Researcher: The problem is to cover greasy helices and a phenylalanine-rich loop while satisfying the charged groups scattered among them. The target is a bacterial co-chaperone DjlA N-terminal domain-containing protein, and the binder is a nanobody, numbered sequentially rather than by an antibody scheme.

Target sequence: MRIFPKFRFAEVEDLNPQNILAGLLLAVKGQATNEVELMHLSSNLAGPQSDNYMVKADDLKRLIQTSTRILDNLGLDAFVEQASDILTDRQKLASLVTIMDVCMMENSLLEGEKAIFDKVREGFGISEDELRPFEEMLILKNESSIRLNVLPSSYNRAAEGFRSLV

Starting nanobody: QVQLQESGGGLVQAGGSLRLSCAASGTSIFFMVAGWYRQAPGKEREFVATINWVLETEYADSVKGRFTISRDNAKNTVYLQMNSLKPEDTAVYYCAVRKSYDIDNVYWGQGTQVTVSS

The predicted pose of the binder on its target:
């Protein structure tokens, strides 16, 4: 019994650049084991924020729910194919750069995440060479030697931080 | 690797209730779509209920209002509460899970028998 019987959900809503980015990020982070591992994504789904404009939590929740429903119905391959038809070249590149940024903030790209990222990049028709300058810029952006180091949350890491005050 | 273990089946009189459990091991069900299917003797396997990671649900028309699917991510377990059972609910019930983005790669349990006597 090789053919997957589809779990039925409501009809797929129309894709747009916002729910495409959300769905791609959810797919790349598909090894998540709890909601906390996905909460880091919310800041990447909203545009620039200011005192006069803030994206509401309910709007982000609705975006994630909608993207989940579409991804559940289509699967990754069909999702990427439709996304490629809808996004402009600039939006495709911006989406890939955003995904790379999210993965780099976690200080590693898991093997499964890399495979999904490459599938998205290939589906958008964007080469690794085209992304290389942006990858290099993101590495610079995340240079840790110019940042305050976060002490480990464990007792051992806390103890090491205390000793280094000498 | 991924293993699903169903439990909670058995014999029950019409109008009764049962709660099925599906305990997953070898993976987290957190970012998965989970579901229940059933198969009566001589019939094809049919959809019963599904739940995704954001707790959206769908039900077969024949079970709406009587069955409730739920999940407990901390216990890595999916449930099916079956109320107001009818003899036509008699079947082997199967748990299934897949990753939200991966519609082609479904993991199935071995099934648990539910028998509803009139």
């Amino acid at each position: 019994m090789r053919i997957f019987p589809k779990f039925r959900f409501a009809e797929v809503e129309d894709l747009n650049p916002q729910n495409i980015l959300a769905g791609l990020l959810l797919a790349v982070k598909g090894q998540a084991t709890n909601e906390v591992e996905l909460m880091h994504l919310s800041s990447n789904l909203a545009g620039p924020q200011s005192d006069n404009y803030m994206v509401k939590a309910d709007d982000l929740k609705r975006l994630i729910q909608t993207s989940t429903r579409i991804l559940d119905n289509l699967g990754l391959d069909a999702f990427v194919e439709q996304a490629s038809d809808i996004l402009t070249d600039r939006q495709k590149l911006a989406s890939l750069v955003t995904i790379m940024d999210v993965c780099m903030m976690e200080n590693s790209l898991l093997e499964g995440e890399k495979a999904i990222f490459d599938k998205v990049r290939e589906g958008f028709g964007i080469s690794e060479d085209e992304l290389r300058p942006f990858e290099e810029m993101l590495i610079l952006k995340n240079e840790s030697s110019i940042r305050l180091n976060v002490l480990p949350s464990s007792y051992n890491r806390a103890a090491e931080g205390f000793r280094s005050l000498v | 690797q991924v293993q699903l273990q169903e439990s909670g089946g058995g014999l029950v009189q019409a109008g009764g209730s049962l709660r099925l459990s599906c305990a997953a091991s070898g993976t987290s069900i957190f970012f998965m779509v989970a579901g229940w299917y059933r198969q009566a003797p001589g019939k094809e396997r049919e959809f019963v209920a599904t739940i995704n990671w954001v707790l959206e649900t769908e039900y077969a028309d024949s079970v709406k209002g009587r069955f409730t699917i739920s999940r407990d991510n901390a216990k890595n377990t999916v449930y099916l509460q079956m109320n107001s059972l009818k003899p036509e609910d008699t079947a082997v019930y199967y748990c299934a899970v897949r990753k939200s983005y991966d519609i082609d790669n479904v993991y199935w349990g071995q099934g648990t028998q539910v028998t509803v006597s009139s």

Modeller: All structures and binding changes here are computed, and none is confirmed by measurement. Each trial alters the best design so far, the incumbent. At the start, the binder's Phe30 lies against target residues 32 to 35 and Leu38, while its Trp53 meets target Leu26, Leu38, Ile64 and Thr68.

Researcher: The first trial changes arginine 98 to serine in CDR3. Would this variant bind more weakly than the incumbent, or more strongly?

Modeller: More weakly, the prediction says. Serine still touches target Phe4 but loses arginine's hydrogen bond to the backbone of target Asp72, probably for lack of reach. The binder's Asn52 also loses its hydrogen bond to that aspartate.

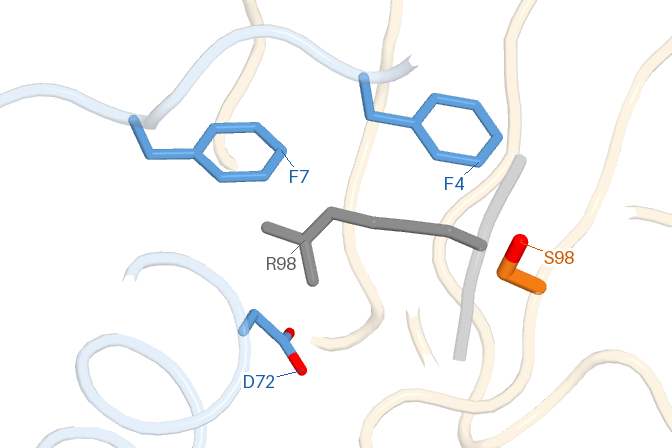
Arginine 98 to serine near target Phe4, Phe7 and Asp72, with the old side chain gray, the new orange and the target blue. Dashes in these pictures mark polar contacts in a single prediction; only those that persist from model to model count as bonds in the text.

Researcher: What do alanine 34 to tryptophan in CDR1 and lysine 99 to histidine in CDR3 do to the complex's strength?

Modeller: They are predicted to weaken it greatly, leaving no reliable binding geometry. Ala34 has no steady target contact, and Lys99 only grazes target Gly30 and Gln31, so lost contacts explain little. Tryptophan may crowd the nanobody's own fold, but the pair cannot be separated.

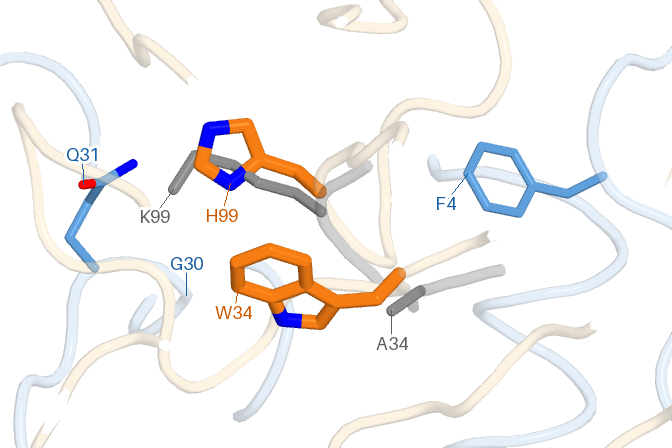
Lysine 99 to histidine and alanine 34 to tryptophan, with target Phe4, Gly30 and Gln31.

Researcher: Hypothetically, would serine 28 to threonine, alanine 34 to glycine and tyrosine 101 to arginine make binding worse or better?

Modeller: Far worse in the model, which cannot place the binder with confidence. In the incumbent, Ser28 touches target Thr33, and CDR3's Tyr101 nestles among target Ala27, Leu71, Leu76 and Ile116. A charge may suit that greasy pocket poorly, though either CDR1 mutation could contribute.

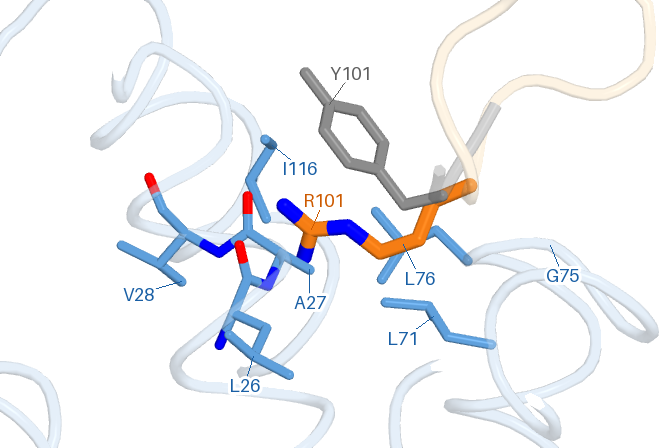
Tyrosine 101 to arginine, laid onto the earlier design's pose, near target Ala27, Leu71, Leu76 and Ile116.

Researcher: Take phenylalanine 31 to leucine and valine 33 to arginine in CDR1, with glutamate 56 to aspartate in CDR2. Weaker or stronger?

Modeller: Stronger, by prediction, and all three enter the incumbent. Where valine merely touches target Asp72, Arg33 forms a salt bridge with it, lies against target Phe4 and Phe7, and hydrogen-bonds to target Pro5's backbone. Leu31 trades target Leu26 for Ala32 and Leu38. Asp56 keeps the salt bridge to target Arg69 and adds contact with Phe7. Arginine plausibly ties the target's loop to its helix, but this trial cannot assign credit.

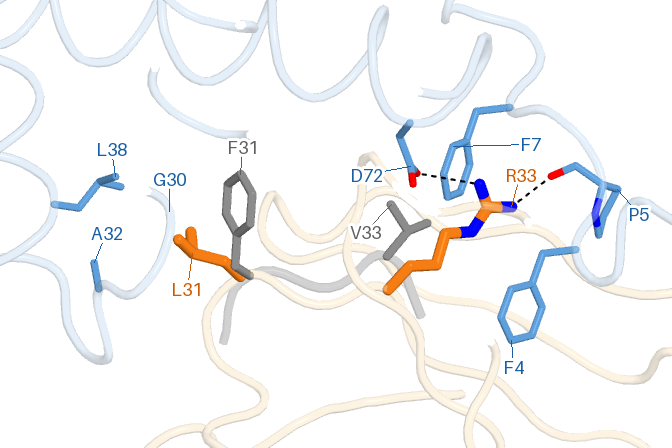
Valine 33 to arginine and phenylalanine 31 to leucine, with target Phe4, Pro5, Phe7, Leu38 and Asp72.

Researcher: How do arginine 33 to tyrosine, arginine 98 to lysine and tyrosine 101 to tryptophan affect the complex?

Modeller: They weaken it sharply in the prediction. Both arginines form salt bridges with target Asp72 in the incumbent. Tyr33 offers it a neutral hydrogen bond, and Lys98, although positive, no longer engages it. Trp101 loses tyrosine's packing and backbone hydrogen bond with target Leu76. Any of these losses could matter.

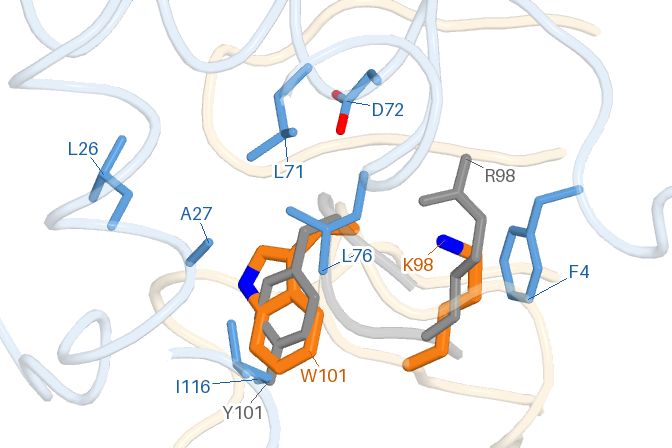
Tyrosine 101 to tryptophan and arginine 98 to lysine, with target Phe4, Leu71, Asp72 and Leu76.

Researcher: Would glycine 35 to leucine, aspartate 56 to glycine and serine 100 to arginine make a worse binder or a better one?

Modeller: Much worse, as modelled, with no trustworthy arrangement of the complex. Glycine at 56 cannot keep the salt bridge to target Arg69. The other mutations add bulk where small residues skim the target, Gly35 by Phe4 and Ser100 by Thr68, Leu71 and Asp72. The cause remains unresolved.

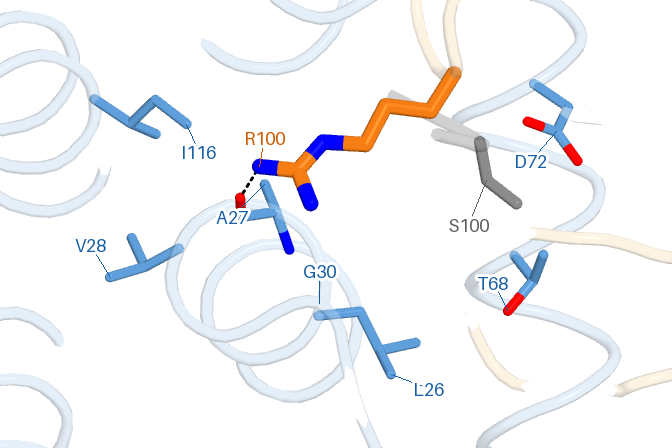
Serine 100 to arginine, near target Leu26, Thr68 and Asp72.

Researcher: Would tyrosine 101 to serine alone bind more weakly than the incumbent, or more strongly?

Modeller: More weakly is the expectation. The backbone hydrogen bond to target Leu76 survives, but packing against Leu76 and Ile116 goes, suggesting that serine underfills the pocket. The binder's Arg33 also loses its salt bridge to target Asp72, although Asn52 and Ser100 gain hydrogen bonds there.

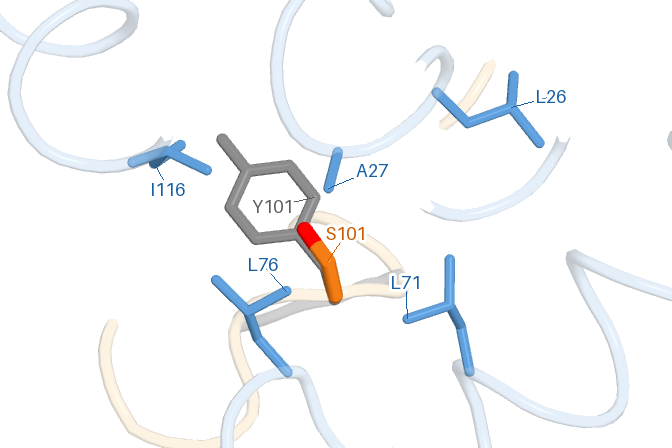
Tyrosine 101 to serine, with target Ala27, Leu71, Leu76 and Ile116.

Researcher: What do alanine 34 to isoleucine and tyrosine 101 to lysine do to the complex's strength?

Modeller: They lower its predicted strength. Ile34, like alanine, only brushes target Phe4. Lysine's hydrocarbon stem reaches target Ala27, Leu71 and Ile116, but neither packs nor hydrogen-bonds with Leu76. Binder Arg33 again loses its salt bridge. A flexible chain may replace the ring poorly, though Ile34 could share the blame.

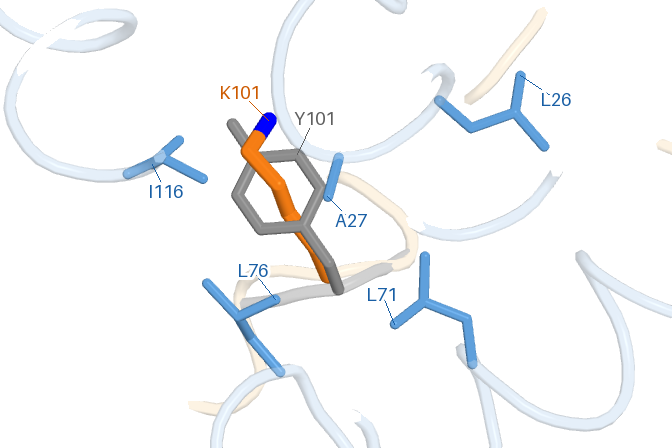
Tyrosine 101 to lysine, with target Ala27, Leu71, Leu76 and Ile116.

Researcher: Would serine 100 to valine in CDR3 make binding worse or better?

Modeller: Better, according to the model, so valine joins the incumbent. Serine hardly meets target Thr68, Leu71 and Asp72, whereas valine sits firmly against them. Its methyl groups probably bury nonpolar helix surface that serine leaves uncovered. The binder's Asp104 also gains a hydrogen bond to target Met1's backbone.

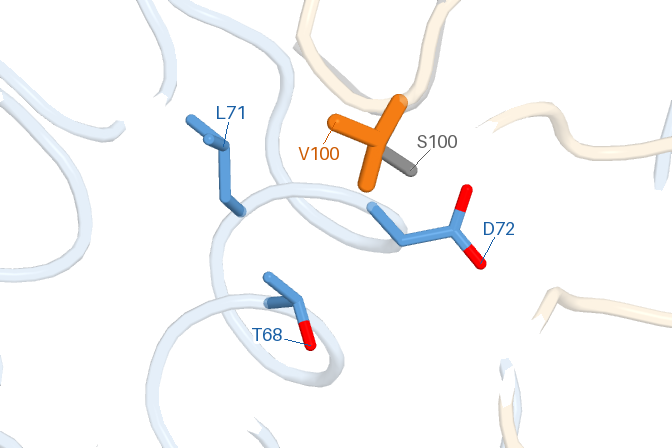
Serine 100 to valine, beside target Thr68, Leu71 and Asp72.

Researcher: Consider glutamate 58 to arginine, arginine 98 to valine and isoleucine 103 to leucine. Weaker or stronger?

Modeller: Far weaker, in the prediction. In CDR2, Arg58 extends glutamate's contact with target Phe7 along the loop, but brings positive charge close to target Arg8. Val98 gives up both polar links to target Asp72, and Leu103 loosens from target Gly75. Binder Tyr101 loses its backbone hydrogen bond too. Repulsion and lost anchoring may both contribute.

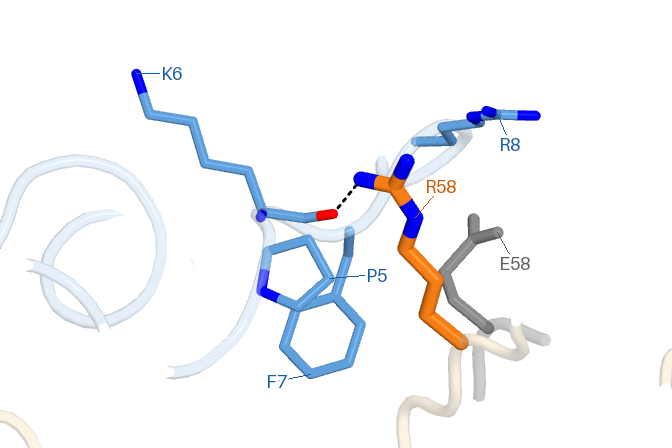
Glutamate 58 to arginine, with target Pro5, Lys6, Phe7 and Arg8.

Researcher: What does arginine 98 to asparagine do to the complex?

Modeller: It is expected to weaken it. Asparagine scarcely reaches target Phe4 and loses the salt bridge and backbone hydrogen bond with target Asp72. As with serine, a short polar group seems unable to replace arginine, even though this removes a like charge near target Arg2.

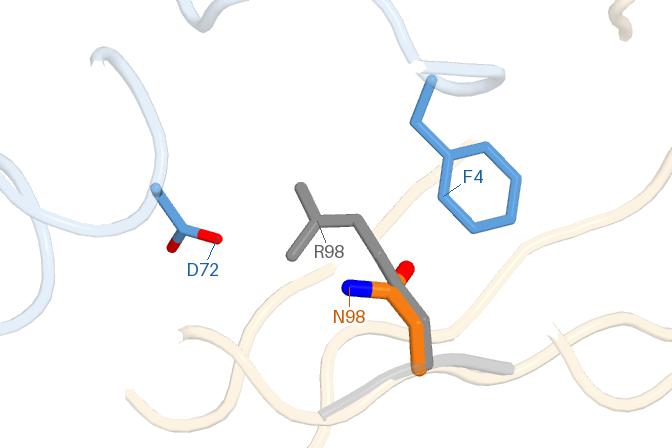
Arginine 98 to asparagine, with target Phe4 and Asp72.

Researcher: Hypothetically, would tyrosine 101 to isoleucine make this binder worse or better?

Modeller: Worse, as computed. Isoleucine keeps target Ala27, Leu71 and Ile116 and the backbone hydrogen bond to Leu76, but no longer packs against Leu76. Every replacement with a usable model loses that packing, so tyrosine's shape appears to matter beyond simple greasiness.

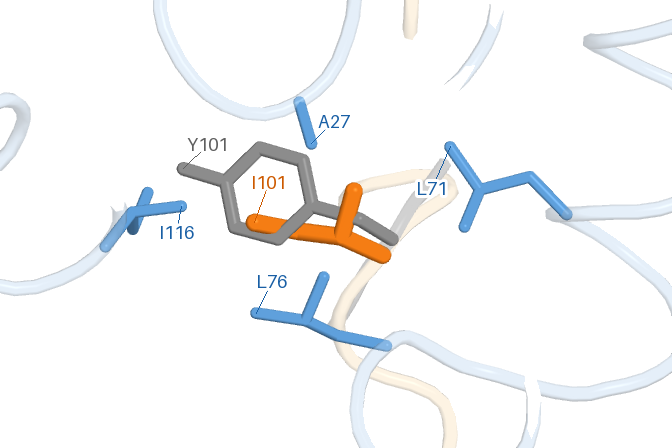
Tyrosine 101 to isoleucine, with target Ala27, Leu71, Leu76 and Ile116.

Researcher: Would the arginine 33 to asparagine variant bind more weakly or more strongly?

Modeller: Much more weakly, by prediction. Asparagine touches target Phe4 and hydrogen-bonds to Asp72, but the salt bridge, the contact with target Phe7 and the bond to Pro5's backbone disappear. It seems to lack the length and charge to hold loop and helix together.

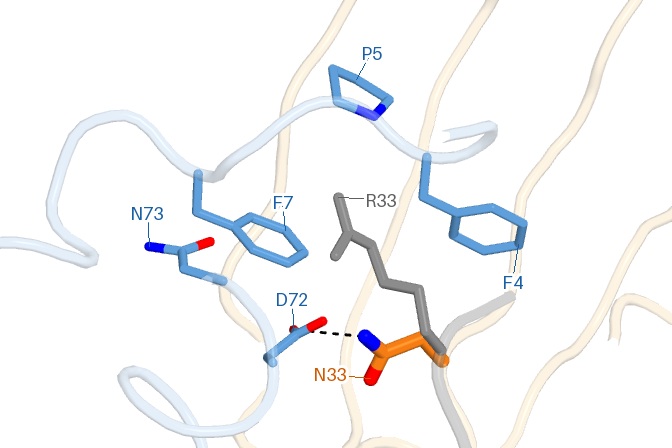
Arginine 33 to asparagine, with target Phe4, Pro5, Phe7 and Asp72.

Researcher: What do glutamate 58 to leucine and valine 100 to phenylalanine do to the complex's strength?

Modeller: They raise its predicted strength, and both pass into the incumbent. Leu58 keeps target Phe7 and adds Pro5. Phe100 retains valine's contacts on the helix and extends to target Leu26. Each plausibly buries more nonpolar surface, but their shares are unknown.

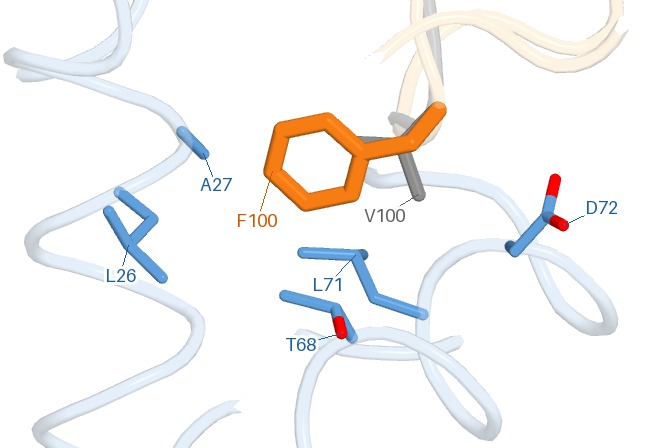
Valine 100 to phenylalanine, with target Leu26, Thr68, Leu71 and Asp72.

Researcher: Would arginine 33 to tyrosine, on its own, make binding worse or better?

Modeller: Far worse in the model. The ring contacts target Phe7, and tyrosine hydrogen-bonds to target Asp72, but the salt bridge, Phe4 packing and Pro5 backbone bond are gone. Together with asparagine, this suggests that a neutral hydrogen bond cannot stand in for arginine, whatever the side chain's size.

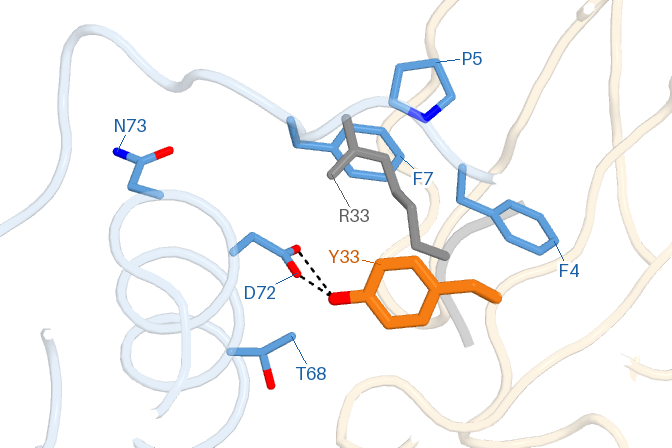
Arginine 33 to tyrosine, with target Phe4, Pro5, Phe7 and Asp72.

Researcher: Take arginine 33 to alanine, leucine 58 to glutamate and valine 106 to aspartate. Weaker than the incumbent, or stronger?

Modeller: Far weaker, the prediction says. Ala33 makes no lasting target contact. Glu58 gives up target Pro5 while gaining a salt bridge and backbone hydrogen bond with target Arg8. Asp106, like valine, touches nonpolar target Ile3. Losing Arg33 is the likeliest cause given its single mutations, though the others may contribute.

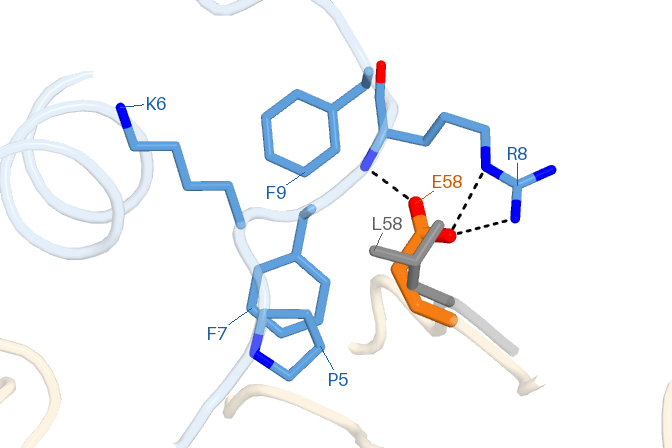
Leucine 58 to glutamate, with target Pro5, Phe7 and Arg8.

Researcher: Which design is best overall?

Modeller: The one carrying Leu31, Arg33, Asp56, Leu58 and Phe100. It is predicted to bind far better than the start, with a confidently modelled interface.

Final nanobody: QVQLQESGGGLVQAGGSLRLSCAASGTSIFLMRAGWYRQAPGKEREFVATINWVLDTLYADSVKGRFTISRDNAKNTVYLQMNSLKPEDTAVYYCAVRKFYDIDNVYWGQGTQVTVSS

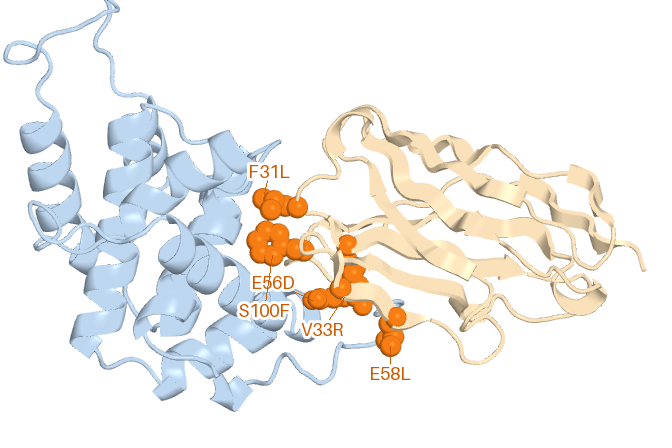
The whole final complex, target pale blue and binder pale orange, with side chains that differ from the start as orange spheres.

Researcher: What does this target want from a binder?

Modeller: The predictions favor arginines at binder positions 33 and 98, pairing with target Asp72 while lying against Phe4. They favor tyrosine at 101, fitted against target Leu76, and a nonpolar side chain at 100, covering target Thr68 and Leu71. The binder's Phe30 and Trp53 supply further packing, though neither is varied. Leu31 by target Gly30, Asp56 by Arg69 and Leu58 on Pro5 and Phe7 fit well, with support only from combined mutations.

The predictions disfavor neutral replacements for either arginine and every substitute tried for Tyr101. More tentatively, they argue against positive charge at 58 or 100, and against altering the small residues at 34 and 35.